Mutating an antibody Fv against an HPt domain

The target is an HPt domain-containing protein from Bacteroidota, possibly just one domain of it. Its site is a mostly helical surface that mixes hydrophobic side chains with histidines and charged residues.

Target sequence: MEQPNLNYIKELSGGDAGFEKKLIGVVQTELPQEIAEYEGNMNDSAFAKAAENVHKIKHKLGIVGLEKGYELAIAYEDELKEGKSTLKEEFDSILTAVIHFIKDL

Starting Fv: VH: EVQLVQSGAEVKKPGASVKVSCKASGYTLTDYVISWVRQAPGQRLEWMGYIRNPSDNPKYNEKFTGRVTITRDTSASTAYMELSSLRSEDTAVYYCARGFGKLFPAAILGFAYWGQGTLVTVSS VL: DIQMTQSPSSLSASVGDRVTITCRASQDVDFFVNWYQQKPGKAPKLLLYYGYFHASGVPSRFSGSGSGTDYTLTISSLQPEDFATYFCQQTEDEPVTFGGGTKVEIK

Predicted complex (target, then binder):
Amino acid sequence: MEQPNLNYIKELSGGDAGFEKKLIGVVQTELPQEIAEYEGNMNDSAFAKAAENVHKIKHKLGIVGLEKGYELAIAYEDELKEGKSTLKEEFDSILTAVIHFIKDL
Amino acid sequence: EVQLVQSGAEVKKPGASVKVSCKASGYTLTDYVISWVRQAPGQRLEWMGYIRNPSDNPKYNEKFTGRVTITRDTSASTAYMELSSLRSEDTAVYYCARGFGKLFPAAILGFAYWGQGTLVTVSS
Amino acid sequence: DIQMTQSPSSLSASVGDRVTITCRASQDVDFFVNWYQQKPGKAPKLLLYYGYFHASGVPSRFSGSGSGTDYTLTISSLQPEDFATYFCQQTEDEPVTFGGGTKVEIK
Repeated sequence: MEQPNLNYIKELSGGDAGFEKKLIGVVQTELPQEIAEYEGNMNDSAFAKAAENVHKIKHKLGIVGLEKGYELAIAYEDELKEGKSTLKEEFDSILTAVIHFIKDL
Repeated sequence: EVQLVQSGAEVKKPGASVKVSCKASGYTLTDYVISWVRQAPGQRLEWMGYIRNPSDNPKYNEKFTGRVTITRDTSASTAYMELSSLRSEDTAVYYCARGFGKLFPAAILGFAYWGQGTLVTVSS
Repeated sequence: DIQMTQSPSSLSASVGDRVTITCRASQDVDFFVNWYQQKPGKAPKLLLYYGYFHASGVPSRFSGSGSGTDYTLTISSLQPEDFATYFCQQTEDEPVTFGGGTKVEIK
């Protein structure tokens, strides 16, 4: 099972701890707000707006090393634009894992 | 050392096709996305598309729909871009480029590595 | 498509001057802006990514700032080797798009 990790961030930082901390900080700050907006739009069945939220969230999934999660988010964004939500449960479980991961950092 | 080495300059007539190669060394070609970008004289850079793992499914800028084909040959560590139905406005330097990470095309964090460029001239 | 409007299109400055180049995106790009330097006859060279992180080997006189739709590249003390064209790129959404470039000329 794929797990969030810092491998990509470490590759980008080239071992610079200050750079790494700054990028982690951006994810810690932005992702919870993006998820909250996503959840609100899904609760309202505003699927087009939720797709916009998923678009931004997928970048953060990629930054924390979720290769399969990024691919899932692409498909989920596309289906939300068409009014479908068949990938919601799987996507939401990824979000839960990432939130726990970034809180422990 | 990561290197991207492109095929040489080409002169083509309108209506022809051109296929530019990009040989990768210093890394495993299928581990990273290769993008193609062109620059006409005095003009801004234009992203043409990319090919990535795992689907090996190219993605194209719609501006080039129907005319561009991006492929790769893993055994030769080489990516290709083919542009068909050439017109004079297709005269440009064509670049291959690679980003930092395996999953993300340069779309997220920029192109860290570039080929030297291939001039394609389309004239009668 | 996200349009990137870059200004100025050209500028002249002296060695030691502070130079500022701006890019405006047609919509929020959430820091997914990269900056390149390109010298005549050469491929672009990545300077900054994600709005402000330095690519390998980039001198500290180059810095990035901005948010939302407005992003800035600053050269704090222009050096003779900084003669080049600079351009931005957004990567928040496909197709990836570039600014029109800023040609920096040394007086």

Binder residues are labelled HC for the heavy chain or LC for the light chain, and are numbered sequentially along each. All structures and binding effects here are inferred by computation, not measured.

At the start, the HC CDR3 loop lies against target Y8, L12, H59, G62, E67 and Y70, while LC CDR2 covers target F19, K22, L23 and V26. LC CDR1 and CDR3 gather around target H55, K56, H59 and K60. Each mutant is built from, and compared with, the best design so far, called the template.

By the model's reckoning, D to S at LC position 93 gives a weaker binder than the template. This CDR3 aspartate rests against target H55, and serine may be too short or miss the charge. The mutant has no reliable pose to check that against.

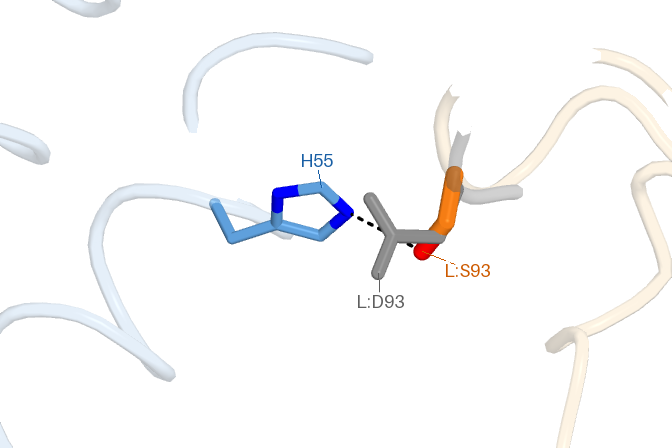
LC D93S beside target H55, with the old side chain gray, the new one orange and the target's residues blue. In every panel, a dashed line is a polar contact in that particular model; the text goes by what most predictions agree on, which may be fewer bonds.

With P to F at HC position 105 and E to D at LC position 92, the binder is predicted to outperform the template. The proline has no steady contact, whereas phenylalanine lies against target Y70. The shorter acid keeps the hydrogen bonds to target H55 and H59 and adds a side-chain bond to H59, although LC Y50 leaves target L23. Either mutation could supply the gain, and both enter the template.

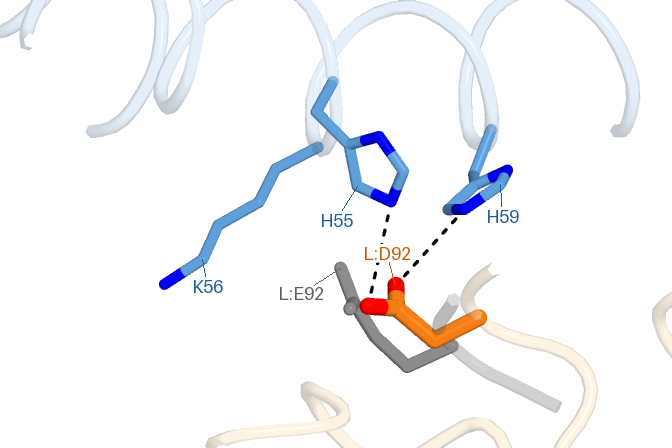
LC E92D with target H55, K56 and H59.

Changing F to M at HC position 100 and F to L at HC position 105 is expected to make the Fv bind worse. In the template, HC F100 covers target Y8 and L12, and HC F105 meets target Y70. Both replacements are hydrophobic, so ring shape may matter, but the mutant's placement is uncertain.

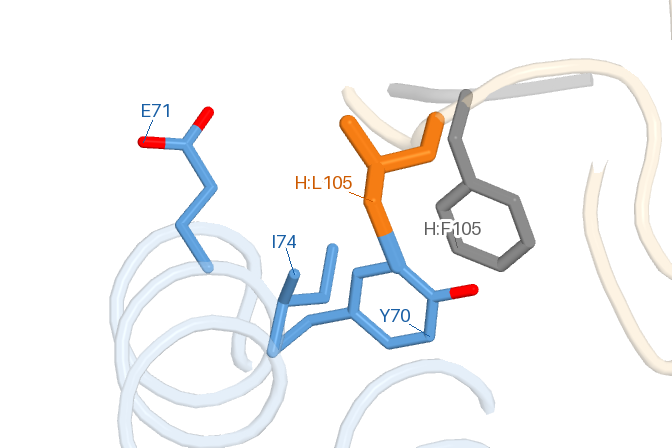
HC F105L with target Y70, E71 and I74.

If Y to L at HC position 32 and F to L at HC position 100 go ahead, the template is predicted to remain the better binder. HC Y32, in CDR1, only grazes target E11, which makes the ring lost from target Y8 and L12 the likelier cause. No dependable pose or single mutation confirms this.

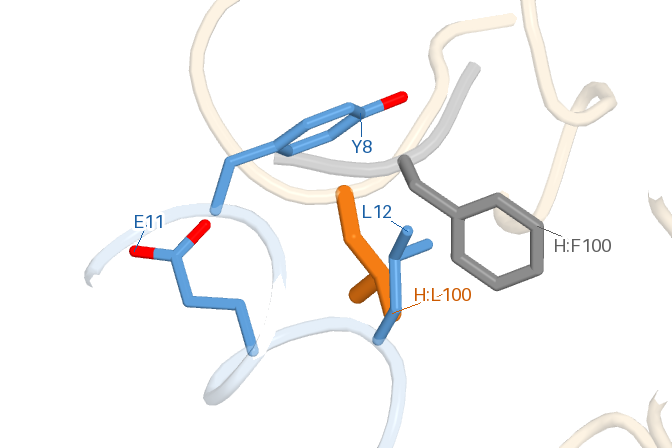
HC F100L with target Y8, E11 and L12.

For F to V at HC position 104 with F to E at HC position 105, the predicted outcome is a loss of affinity. Together the template's rings cover target G62, L66, E67 and Y70. The new contacts are unresolved, but valine offers less surface, and glutamate may be repelled by target E67 and E71.

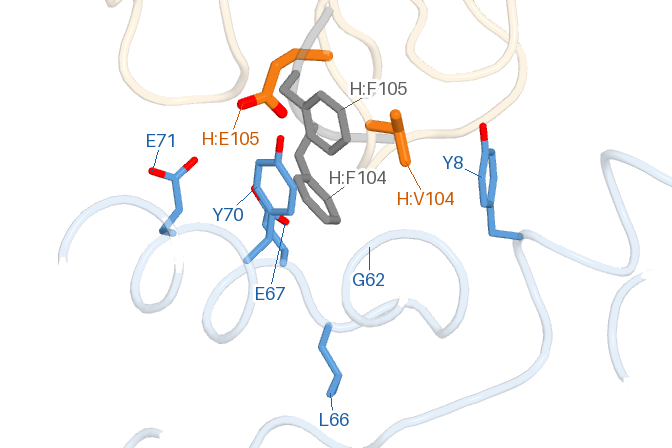
HC F104V and F105E, laid onto the template's pose, with target Y8, G62, L66, E67, Y70 and E71.

Taken together, F to Y at HC position 104 and F to D at LC position 53 are a predicted setback. LC F53, in CDR2, leans on target K22 and L23. Aspartate might suit the lysine's charge but cannot replace a ring against leucine, while tyrosine adds a hydroxyl to accommodate. No clear pose emerges.

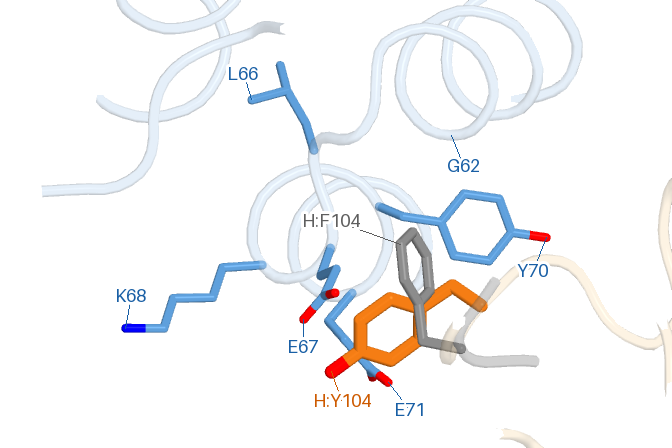
HC F104Y with target G62, L66, E67, K68, Y70 and E71.

The mutant with F to S at LC position 32 and D to Y at LC position 92 is, by the model's reckoning, a weaker binder than the template. It gives up a CDR1 ring against target H59 and an acid bonded to target H55 and H59. Either loss could hurt, and the new side chains cannot be placed reliably.

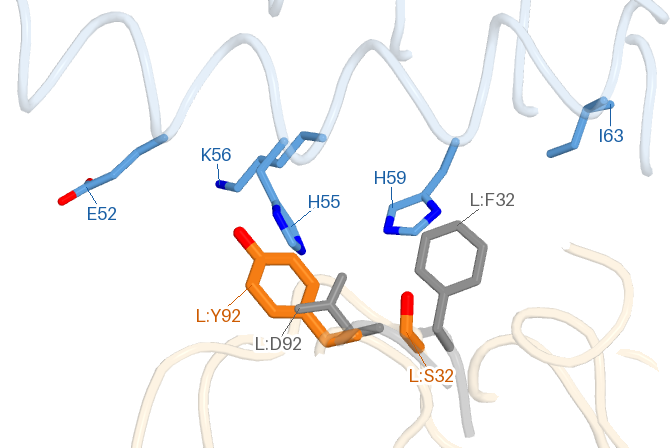
LC F32S and D92Y with target E52, H55, K56, H59 and I63.

Assessed alone, F to Y at HC position 104 is predicted to perform like the template, and is not kept. Packing against target G62, L66, E67 and Y70 dwindles to a light touch on Y70, apparently at little cost. This points to LC F53D as the harmful partner in the earlier pair.

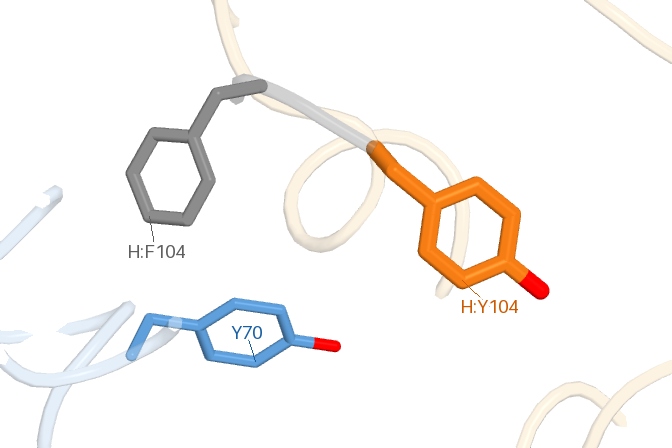
HC F104Y with target Y70, the old binder laid onto the new pose.

Changing R to E at HC position 52 makes the modelled binding far worse. This CDR2 arginine forms a salt bridge with target E71. The mutant has no trustworthy pose, but reversing the charge plausibly turns attraction into repulsion.

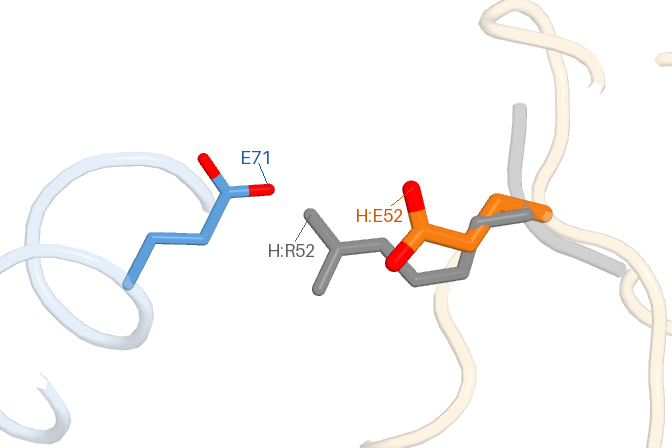
HC R52E with target E71.

If F to I at LC position 32 and T to V at LC position 91 go ahead, the template is expected to be the better binder by far. LC F32 sits against target H59, which LC T91 just brushes. Branched isoleucine may fit histidine poorly, or the threonine hydroxyl may support CDR3; the uncertain structure settles neither idea.

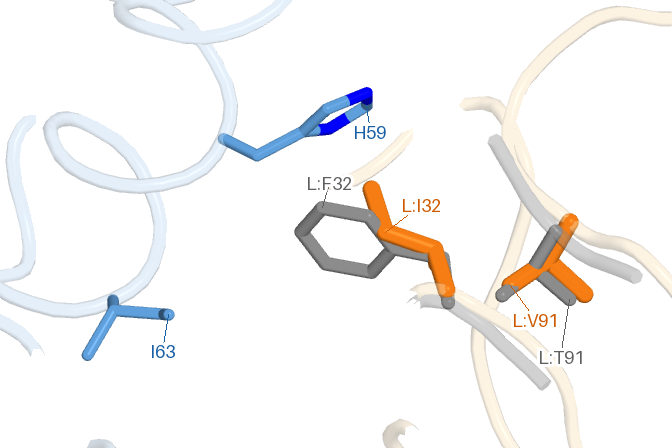
LC F32I and T91V with target H59 and I63.

For F to Y at LC position 32, the predicted outcome is a gain of affinity. The ring still lies against target H59, while HC F104 loses contact with target G62. A hydroxyl may suit these polar surroundings, but no new hydrogen bond appears to explain the gain. This mutant becomes the template.

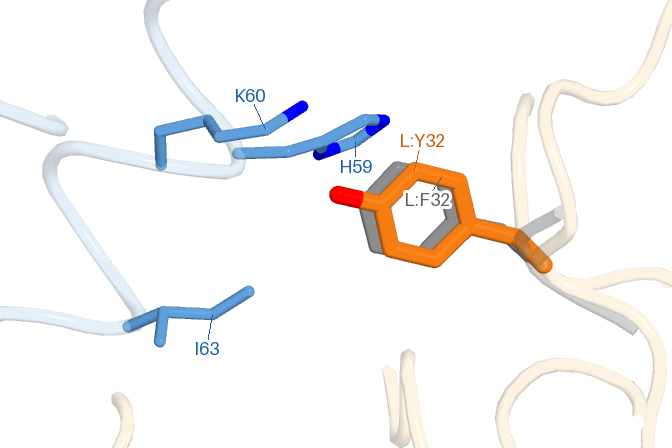
LC F32Y with target H59, K60 and I63.

R to F at HC position 52 amounts to a large predicted setback. Phenylalanine offers target E71 neither charge nor a hydrogen bond, and no convincing pose is found. Losing the arginine thus seems costly even without charge reversal.

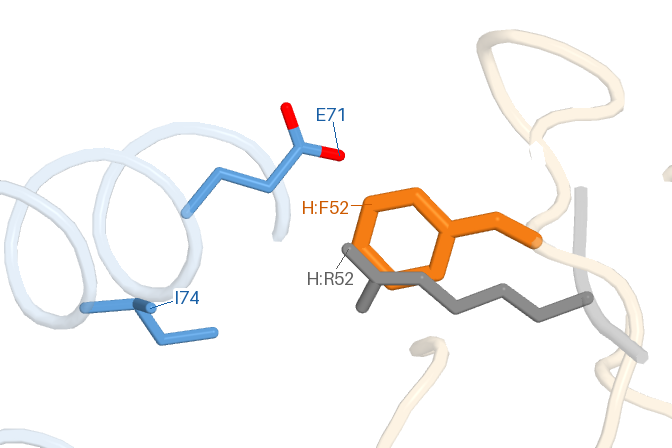
HC R52F with target E71 and I74.

By the model's reckoning, R to Y at HC position 52 with L to N at HC position 109 gives a weaker binder than the template. Tyrosine trades the salt bridge for hydrogen bonds to target E67 and E71 and packing against E71, perhaps a partial substitute. Leucine's hydrophobic contact with target Y8 and L12 shrinks to asparagine skimming Y8. Elsewhere, HC I108 shifts from target H59 to L12, LC Y52 meets target K22, and LC Y50 loses its bond to target E30. Neither mutation can be blamed alone.

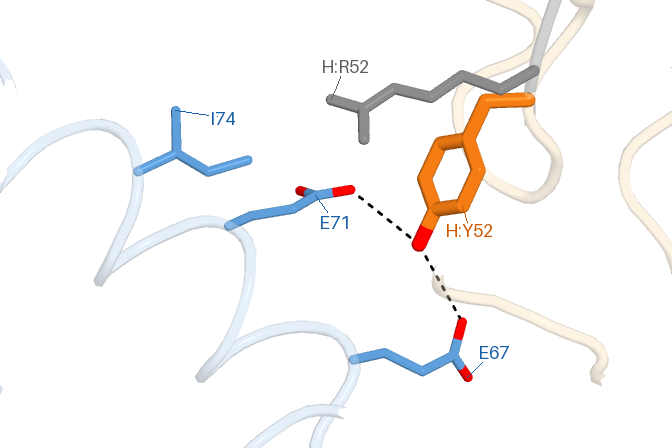
HC R52Y with target E67, E71 and I74.

With I to V at HC position 108, the binder is computed to perform like the template, which stays. Isoleucine presses against target H59 and the smaller valine scarcely reaches it, suggesting that this contact contributes little.

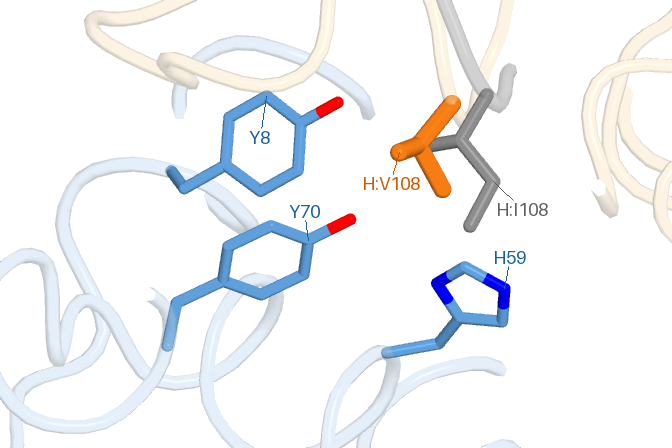
HC I108V with target Y8, H59 and Y70.

Changing F to Y at HC position 104 and G to I at HC position 110 is predicted to make the Fv bind better. The ring moves from target E67 to E71, while HC position 110 has no steady contact before or after. HC A107 now meets target Y8, LC F31 meets target V26, and LC D30 gains a salt bridge to target K60. Meanwhile HC I108 leaves target H59, and HC L109 leaves target Y8 and L12. Since the tyrosine alone is neutral in an earlier template, isoleucine may help by reshaping the loop, though it is never tested alone. Both mutations are carried forward.

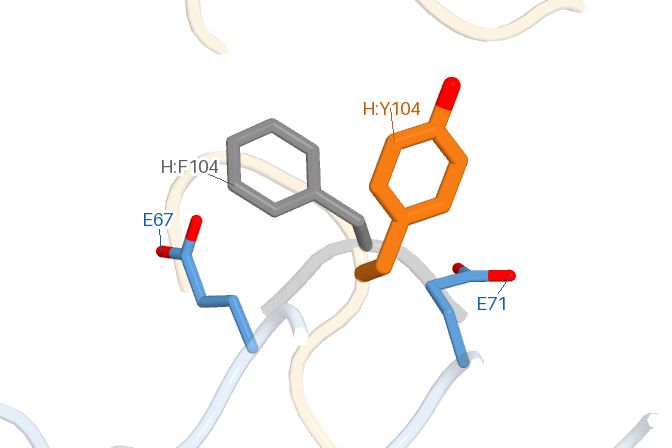
HC F104Y with target E67 and E71.

If F to H at LC position 31 and D to V at LC position 92 go ahead, the template is expected to remain much the better binder. LC F31 spans target L23, V26 and E30, a partly hydrophobic patch that may suit histidine less. Valine cannot make the aspartate's side-chain bonds to target H55 and H59. Without a reliable pose, both explanations are tentative.

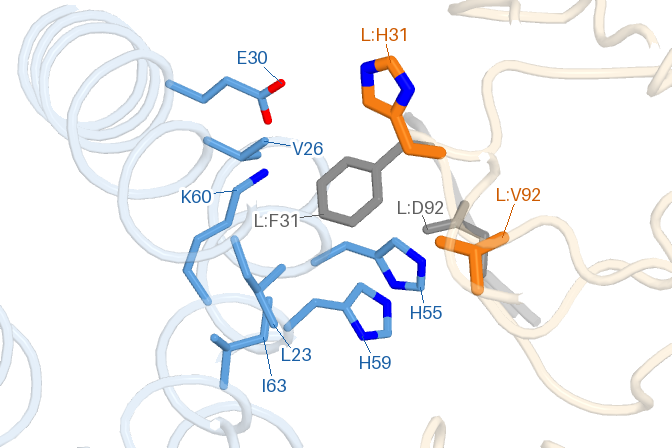
LC F31H and D92V with target L23, V26, E30, H55, H59, K60 and I63.

For A to G at HC position 107 with I to Y at HC position 108, the predicted outcome is a gain of affinity. Tyrosine forms a hydrogen bond with target Y70, where isoleucine has no lasting contact. Glycine gives up most of alanine's contact with target Y8, and framework residue LC Y49 loses its bond to the backbone of target L12. The new bond, a more flexible loop or both may outweigh these losses, and the pair is kept.

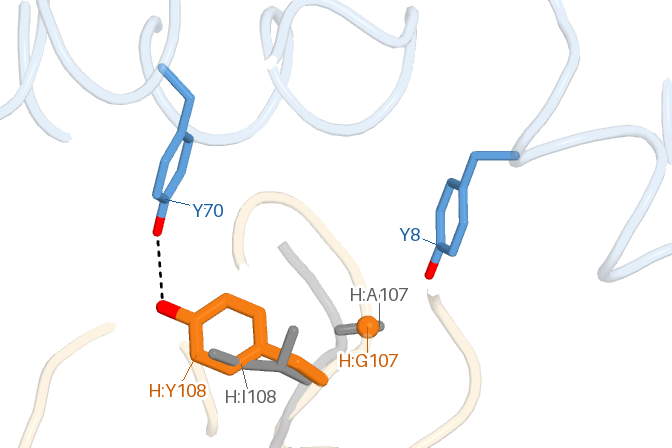
HC A107G and I108Y with target Y8 and Y70.

This mutant is the best design overall, with a confidently modelled interface and far better predicted binding than the start. It carries HC F104Y, P105F, A107G, I108Y and G110I, with LC F32Y and E92D.

Final Fv: VH: EVQLVQSGAEVKKPGASVKVSCKASGYTLTDYVISWVRQAPGQRLEWMGYIRNPSDNPKYNEKFTGRVTITRDTSASTAYMELSSLRSEDTAVYYCARGFGKLYFAGYLIFAYWGQGTLVTVSS VL: DIQMTQSPSSLSASVGDRVTITCRASQDVDFYVNWYQQKPGKAPKLLLYYGYFHASGVPSRFSGSGSGTDYTLTISSLQPEDFATYFCQQTDDEPVTFGGGTKVEIK

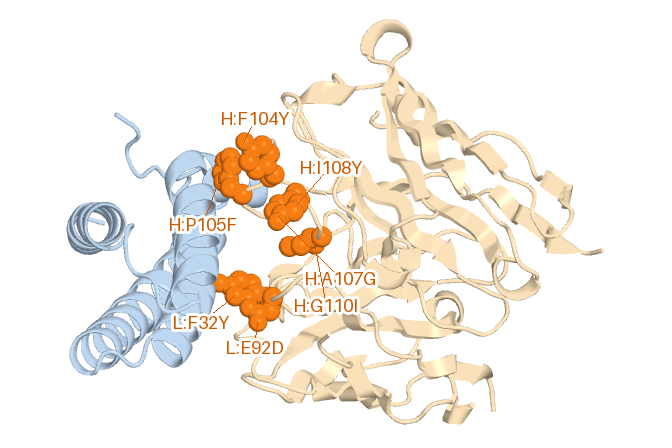
The final complex, with the target pale blue, the binder pale orange and side chains that differ from the start as orange spheres.

Against this target, the predictions most clearly favor arginine at HC 52, opposite target E71, and tyrosine at LC 32, against target H59. They also favor aspartates at LC 92 and 93, beside target H55, K56 and H59. On evidence from paired mutations, they prefer phenylalanine at HC 100 over target L12, at HC 105 against target Y70, and at LC 31 and 53 around target L23. Tyrosines at HC 104 and 108 end up bonded to target E67 and Y70 respectively, and are favored in company with HC G107 and I110.

The predictions argue against replacing the HC 52 arginine with an acid or a nonpolar ring, removing the LC CDR3 acids, or exchanging contacting rings for small, aliphatic or charged side chains. They favor a binder that covers the exposed helices with aromatic rings and gives the nearby charges and histidines complementary polar partners.